The thiamine-binding protein domain-containing protein presents a chemically mixed site. Nonpolar side chains on its strands and an adjoining loop lie among acidic and basic ones, so a binder has to cover hydrophobic surface while accommodating charged groups that would otherwise face water.

The target sequence is: MTVIALLSVAPVIEDSMSEEVAKAVDALEAYDVEYETNPMGTVIEAEDADELFAAAQAAHEAVDGDRVSTVLKIDDKRGRDVSAEQKVDAVEDHLGRPATNTTRN

The starting design, a helical minibinder of 72 residues, is: SNEEIRITKAKLKQYTDLYKKLLVRRAGYRAALAAGNGDPNYLRSKIDVDEFMIEAIREFIAVHQVILKALS

The two are predicted to dock like this:
Amino acid sequence: MTVIALLSVAPVIEDSMSEEVAKAVDALEAYDVEYETNPMGTVIEAEDADELFAAAQAAHEAVDGDRVSTVLKIDDKRGRDVSAEQKVDAVEDHLGRPATNTTRN
Amino acid sequence: SNEEIRITKAKLKQYTDLYKKLLVRRAGYRAALAAGNGDPNYLRSKIDVDEFMIEAIREFIAVHQVILKALS
Repeated sequence: MTVIALLSVAPVIEDSMSEEVAKAVDALEAYDVEYETNPMGTVIEAEDADELFAAAQAAHEAVDGDRVSTVLKIDDKRGRDVSAEQKVDAVEDHLGRPATNTTRN
Repeated sequence: SNEEIRITKAKLKQYTDLYKKLLVRRAGYRAALAAGNGDPNYLRSKIDVDEFMIEAIREFIAVHQVILKALS
């Protein structure tokens, strides 16, 4: 599953936006995403939507200001040739935990 | 205002220039894929990204053309 997004994060101010935009882009480094910045914003590729949204949230939160404007456009291509077992594994990965919560180890 | 018109025209030029570059880049990836030059999964992924951006930039151009008309 591949998710593509265009992210634009900026404080609502007239000047000094480049430093804050750089903080947003830098925050993406903590996530397993590929990105490229251009005049429209930053294009992001992620393996799944969870990683994409976490990266976008981190980028939004990295910008300081009384008011921050964020635009996120997402293209989530689904419907892959994926076996039922692989889909179950993807759900468990999405939950961030096993389907059960009883293990002493 | 004249300042708003100037800014809108500048954005339209930036977006139009980027749009043209994306068309060329997508054509290059498509040609490489068709010729078997490079990793097909990588090339398909890059075509997908450029197609997404081409669609997004058409929306931005259209919006800014409307804004420019309203300001003029």

All structures and outcomes here are computed predictions, and none has been tested in the laboratory. The variants form a ranked series, each made from the running best and compared with it. Substitutions are always in the binder.

## Trial 1: F52->H

F52, on the binder's second helix, lies against target strand residues I4, A5, L6, K73 and D75. With histidine there, predicted binding is far weaker, and no reliable binding arrangement emerges. The smaller, more polar ring is probably a poor cover for this largely nonpolar surface.

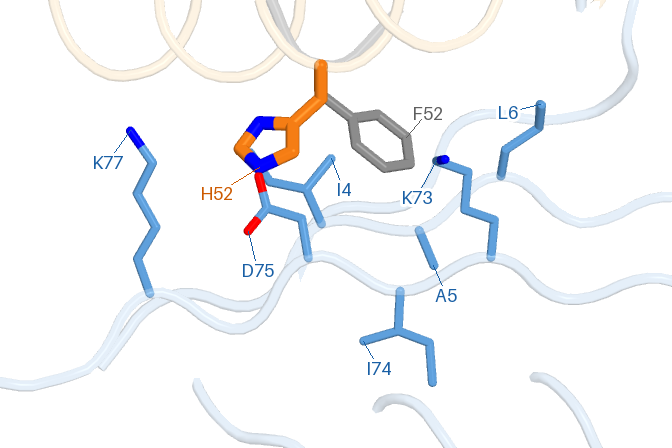
F52->H overlaid on the earlier pose near target I4, A5, L6, K73 and D75, with the old side chain gray, the new one orange and target residues blue. In every panel, a dashed line is a polar contact in that particular model; the text counts only contacts that most of the models share.

## Trial 2: I57->Y

I57, also on the second helix, touches the target's loop residue M40. Tyrosine is expected to hurt, so the starting design remains the running best. The variant cannot be placed with confidence, which leaves the cause uncertain, though the ring may be too bulky beside M40.

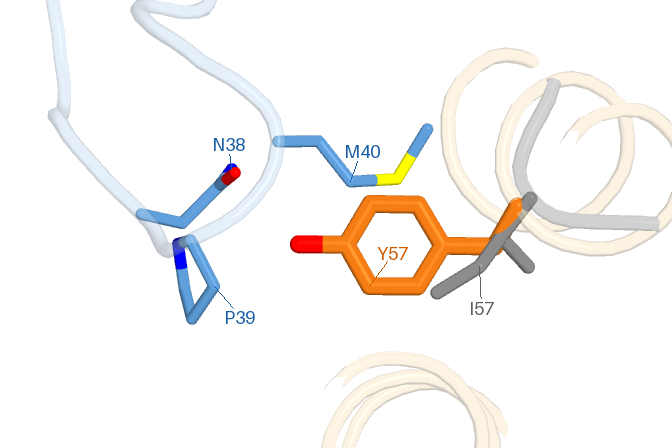
I57->Y overlaid on the earlier pose, with target N38, P39 and M40.

## Trial 3: A56->N

The small second-helix residue A56 contacts only target K73. Computed binding goes up sharply with asparagine, and this variant becomes the running best. N56 hydrogen-bonds to K73 and reaches target L6 and M40. The binder shifts, bringing its Q14 and Y15 against target P39, while its F52 loses target K73 and its M53 loses target L6. Asparagine plausibly suits this boundary by filling space beside nonpolar residues while offering lysine a polar partner.

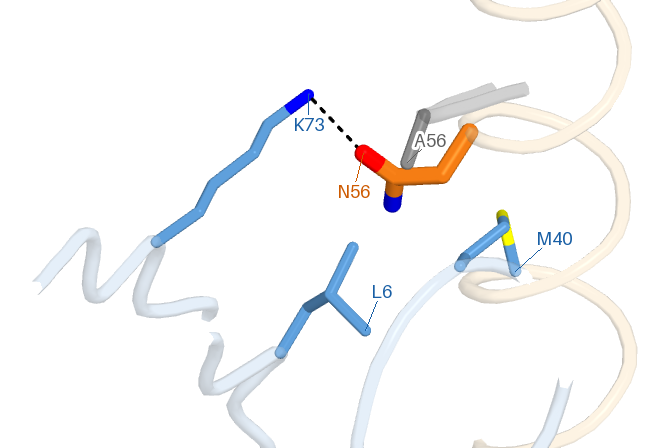
A56->N with target L6, M40 and K73.

## Trial 4: K46->E

K46, on the second helix, forms salt bridges with target E34 and E45. Reversing its charge makes predicted affinity much lower, and lysine stays. The new glutamate sits close to target E45, the pose moves, and binder V49 loses its contact with E45. Trading attraction for repulsion is the likely cause.

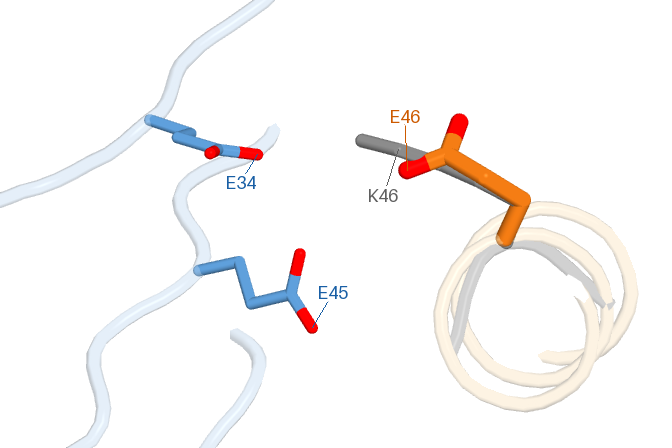
K46->E with target E34 and E45, the old binder overlaid on the new pose.

## Trial 5: F60->W

In the running best, F60 on the second helix rests against target L6 and M40. The predicted effect of tryptophan is negative. W60 keeps only M40, and as the binder moves, its N56 loses M40 while its M53 regains L6. The larger ring may displace its neighbors from a better fit.

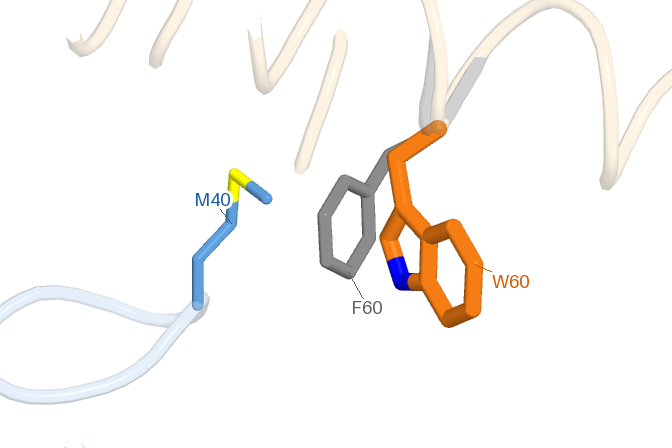
F60->W with target M40, the old binder overlaid on the new pose.

## Trial 6: E59->P

Binder E59 makes a salt bridge with target K73. Computed binding goes down when proline takes its place. P59 has no consistent target partner, and in the altered pose binder N56 loses target L6 and M40, and binder F60 loses L6. Proline both removes the charge and tends to distort a helix, so either effect could be responsible.

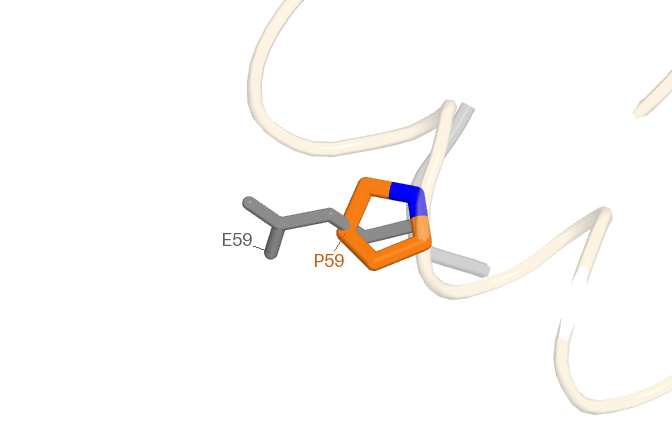
E59->P, the old binder overlaid on the new pose, with no target residue near enough to draw.

## Trial 7: M53->Y

M53, on the second helix, sits against target M40 and V43. Predicted binding is weaker with tyrosine, and the substitution is dropped. Y53 keeps those contacts and adds hydrogen bonds to target E36 and N38 as the pose changes. The new bonds may not repay the cost of fitting a rigid ring and removing water from polar groups.

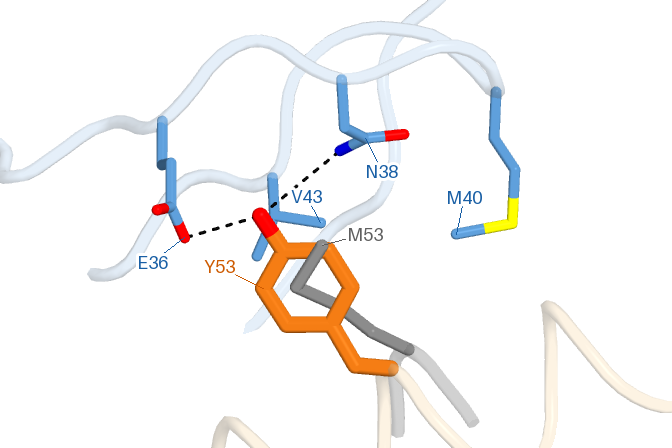
M53->Y with target E36, N38, M40 and V43.

## Trial 8: S45->R/I57->A

On the second helix, S45 hydrogen-bonds to target E45, and I57 touches target M40. Together the substitutions are expected to help, and both join N56 in the running best. R45 forms salt bridges with target E34 and E45 and lies against target T2, while A57 still reaches M40. The pose adjusts, and binder F52 regains target K73. Better charge pairing is a plausible reason, but the contribution of the smaller residue at 57 cannot be separated from it.

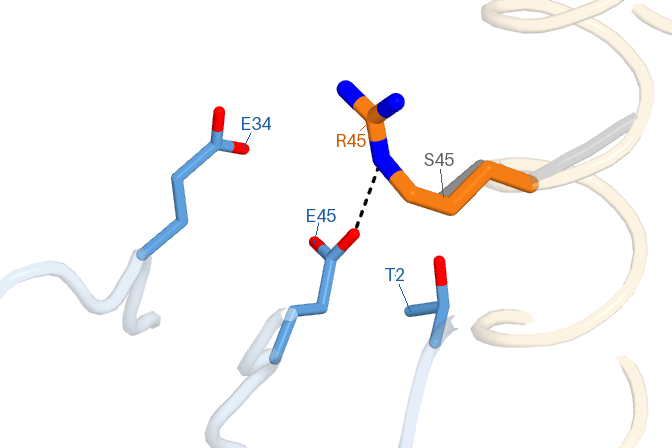
S45->R with target T2, E34 and E45, the old binder overlaid on the new pose.

## Trial 9: Q14->M

Q14, on the first helix, meets the target's loop residue P39. Methionine leaves predicted affinity about the same, so glutamine is retained. M14 touches the same proline, suggesting that either side chain can supply this contact.

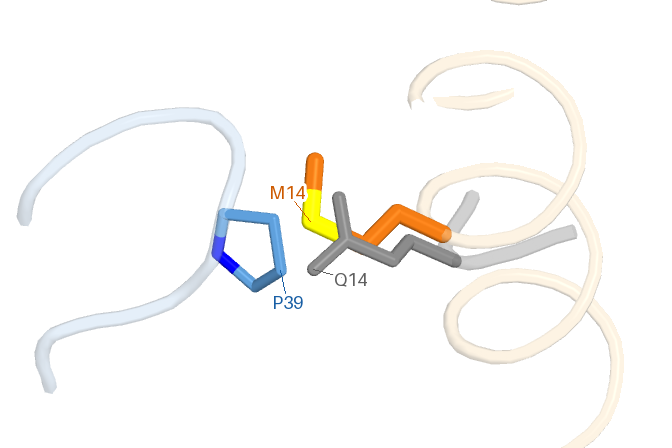
Q14->M with target P39.

## Trial 10: R45->V/F60->G

Binder R45 pairs with target E34 and E45 and touches T2, while binder F60 covers target M40. The combined predicted effect is negative, and neither substitution is kept. In a shifted pose, V45 retains T2 without the salt bridges, and G60 makes no lasting target contact. Lost charge pairing, lost nonpolar contact and glycine's low helix propensity could each contribute.

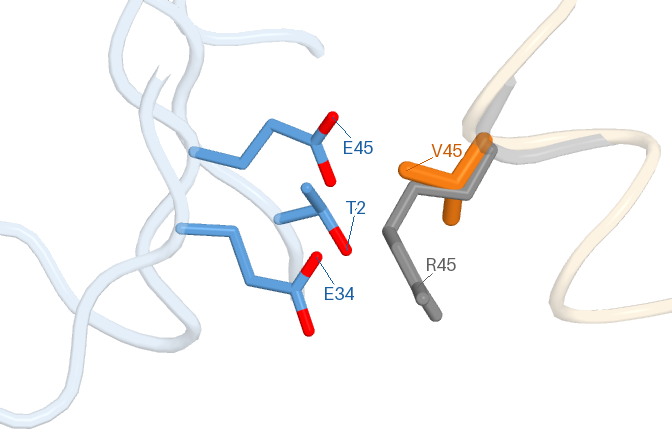
R45->V with target T2, E34 and E45.

## Trial 11: L23->F

L23, on the first helix, has no consistent contact with the target. Computed binding is essentially unchanged with phenylalanine, and leucine stays. F23 does reach target E92, R97 and P98, but covering this rather polar surface apparently brings little net benefit.

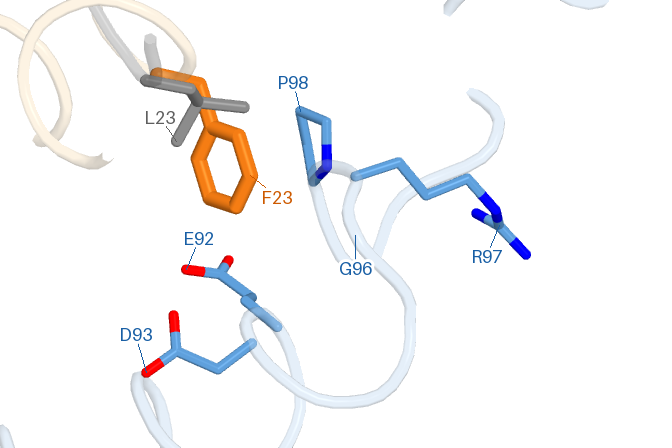
L23->F with target E92, D93, G96, R97 and P98.

## Trial 12: F52->I

Binder F52 spans target I4, A5, L6, K73 and D75 in the running best. Isoleucine is expected to hurt badly. The binder moves, and I52 reaches only I4 and D75. Hydrophobicity alone seems insufficient, since a short, branched side chain cannot cover the strands as the broad ring does.

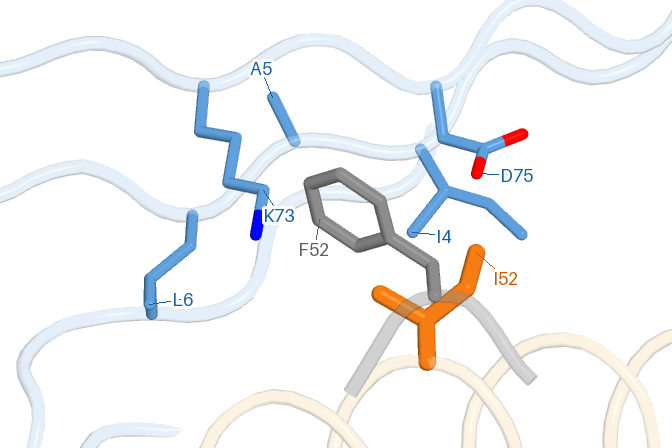
F52->I with target I4, A5, L6, K73 and D75.

## Trial 13: Y19->V

The first-helix residue Y19 lacks a regular target partner in the running best. With valine, predicted binding is about as strong as before, and tyrosine is retained. V19 likewise finds no partner, and although binder F52 loses target K73, the substitution appears to be tolerated.

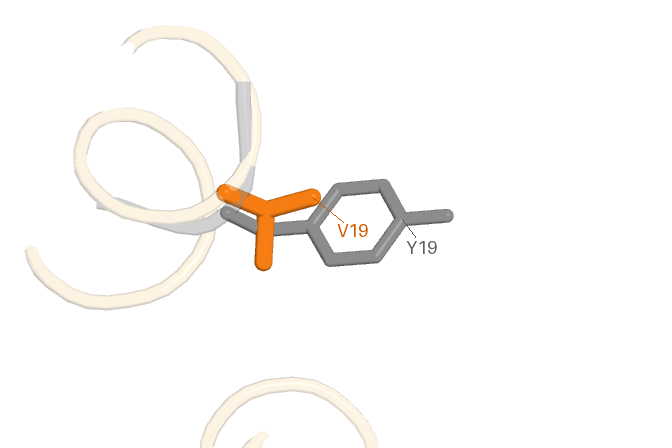
Y19->V, the old binder overlaid on the new pose, with no target residue near enough to draw.

## Trial 14: M53->L

Binder M53 now contacts target N38 and V43. Predicted affinity is higher with leucine, which is carried into the running best. L53 nestles against target M40 and V43, and binder L18 gains contact with target P39. Leucine may fit this nonpolar spot with less flexibility to lose than methionine and less bulk than tyrosine.

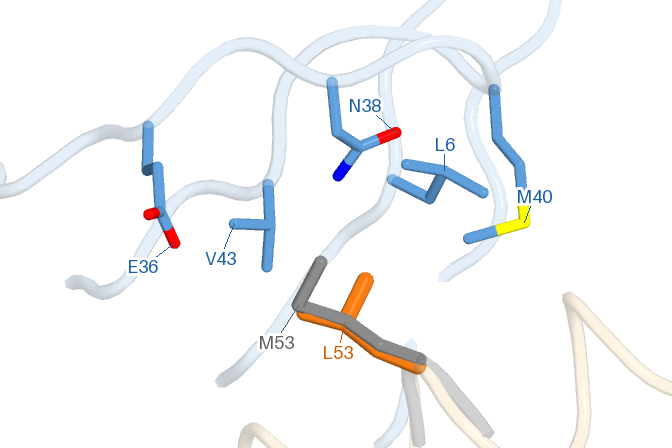
M53->L with target L6, E36, N38, M40 and V43.

## Trial 15: K46->M/F52->M

Binder K46 bridges to target E34 and E45, and binder F52 covers target I4, A5, L6, K73 and D75. Computed binding goes down steeply with methionine at both positions. M46 loses the salt bridges, whereas M52 keeps most of the ring's contacts, exchanging K73 for target V43. Elsewhere, binder R25 loses its salt bridge to target E36, and binder D48 gains one to target K77. The missing charge and the missing ring may both matter, and this trial isolates neither.

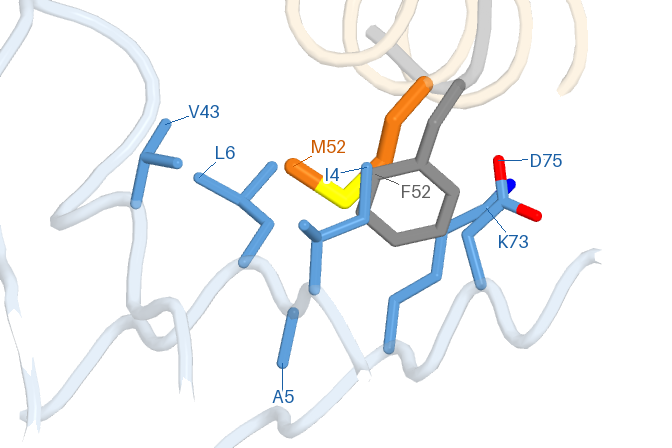
F52->M with target I4, A5, L6, V43, K73 and D75.

## Trial 16: F52->N/N56->E

Binder F52 lies across the same strand surface, while binder N56 touches target L6 and M40 and hydrogen-bonds to K73. The predicted effect of this pair is strongly negative. E56 keeps those neighbors and forms a salt bridge with K73, but N52 is left with only a hydrogen bond to target D75. Losing nonpolar coverage would fit the other results at 52, although a cost from E56 cannot be excluded.

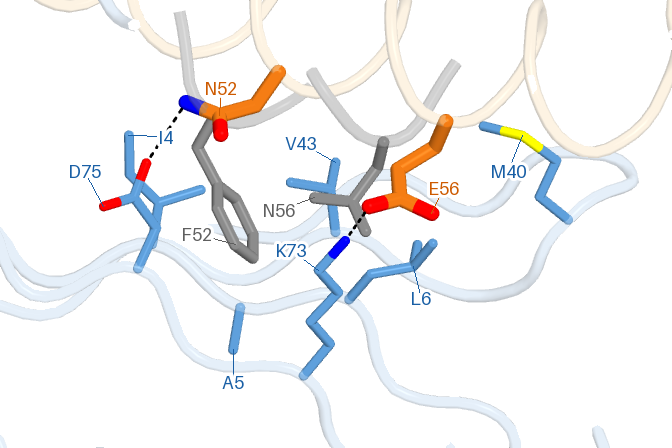
F52->N/N56->E with target I4, A5, L6, M40, V43, K73 and D75.

## Trial 17: F52->R

Here arginine replaces the binder's ring over target I4, A5, L6, K73 and D75. Predicted binding is much weaker, and phenylalanine stays. In a changed pose, R52 makes a salt bridge with D75, hydrogen-bonds to the target backbone at T2 and D75, and touches target I4 and K77. These polar gains probably cannot make up for leaving A5 and L6 and partly burying a charge.

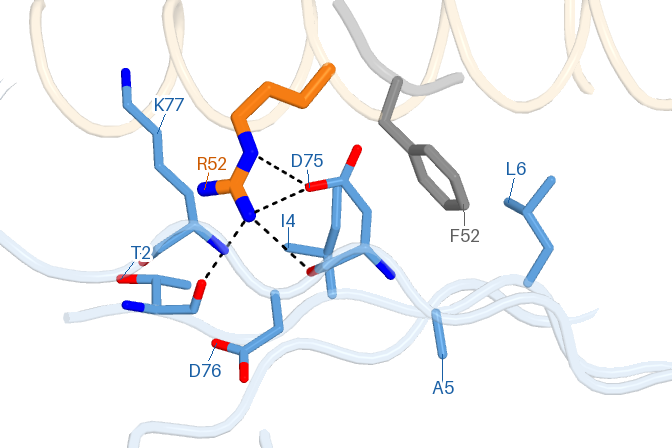
F52->R with target T2, I4, A5, L6, D75 and K77.

## Trial 18: Q65->R

Q65, toward the end of the second helix, makes no persistent target contact. Arginine has a neutral predicted effect and is not kept. R65 does not engage the target either, which may explain the result, and a salt bridge that appears between binder D48 and target K77 brings no evident advantage.

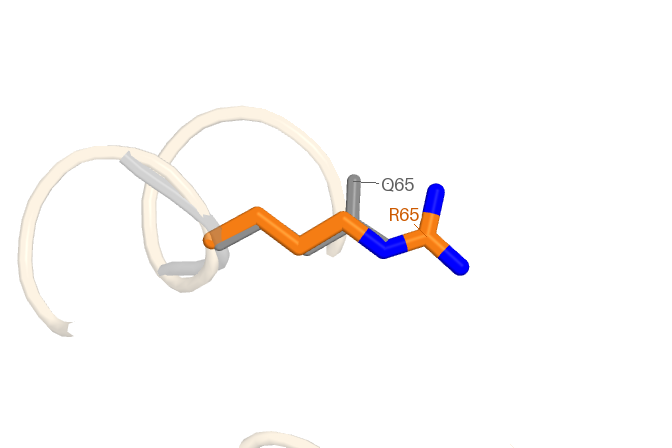
Q65->R, the old binder overlaid on the new pose, with no target residue near enough to draw.

## The best design and what the predictions favor

The overall best carries S45->R/M53->L/A56->N/I57->A. Its predicted binding is far stronger than that of the starting design, and its interface is modelled with confidence.

Its sequence is: SNEEIRITKAKLKQYTDLYKKLLVRRAGYRAALAAGNGDPNYLRRKIDVDEFLIENAREFIAVHQVILKALS

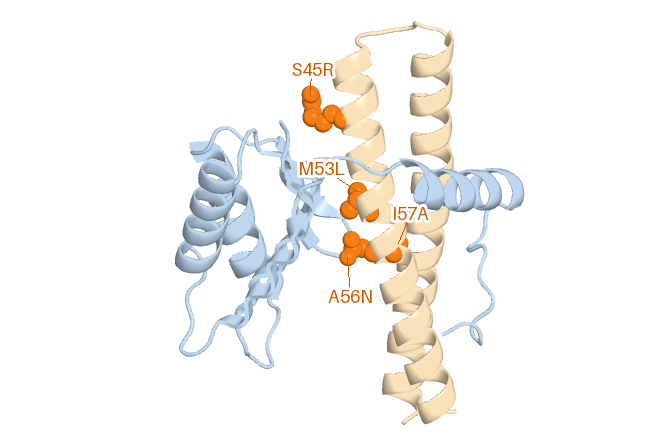
The whole final complex, with the target pale blue, the binder pale orange and the side chains that differ from the start as orange spheres.

The predictions favor a binder whose second helix lays phenylalanine at 52 across target I4, A5 and L6. Histidine, isoleucine and arginine each lower computed binding greatly, as do the paired substitutions containing methionine or asparagine there. Next to this ring, the preferred residues are leucine at 53, against target M40 and V43, and asparagine at 56, where nonpolar surface meets target K73. Around target M40, alanine suffices at binder position 57, and phenylalanine is preferred to tryptophan at 60.

On either side of that core, the predictions favor complementary charge. Binder K46 and R45 face target E34 and E45, although the support for R45 comes only from paired substitutions, and binder E59 pairs with target K73.

On the first helix, Y15 and L18 cover target P39 and M40, and R25 pairs with target E36. The final model also places binder R26 and R30 against target D89 and D93, and binder Y19 and R58 against target E92 and P98. Of these binder residues only Y19 is varied, and it appears tolerant, as do positions 14, 23 and 65.

The predictions argue against giving up the ring at 52, putting an acid at 46 or proline at 59, and adding aromatic bulk at 53, 57 or 60. Extra hydrogen bonds or salt bridges do not appear to compensate for a poorer fit at the nonpolar center.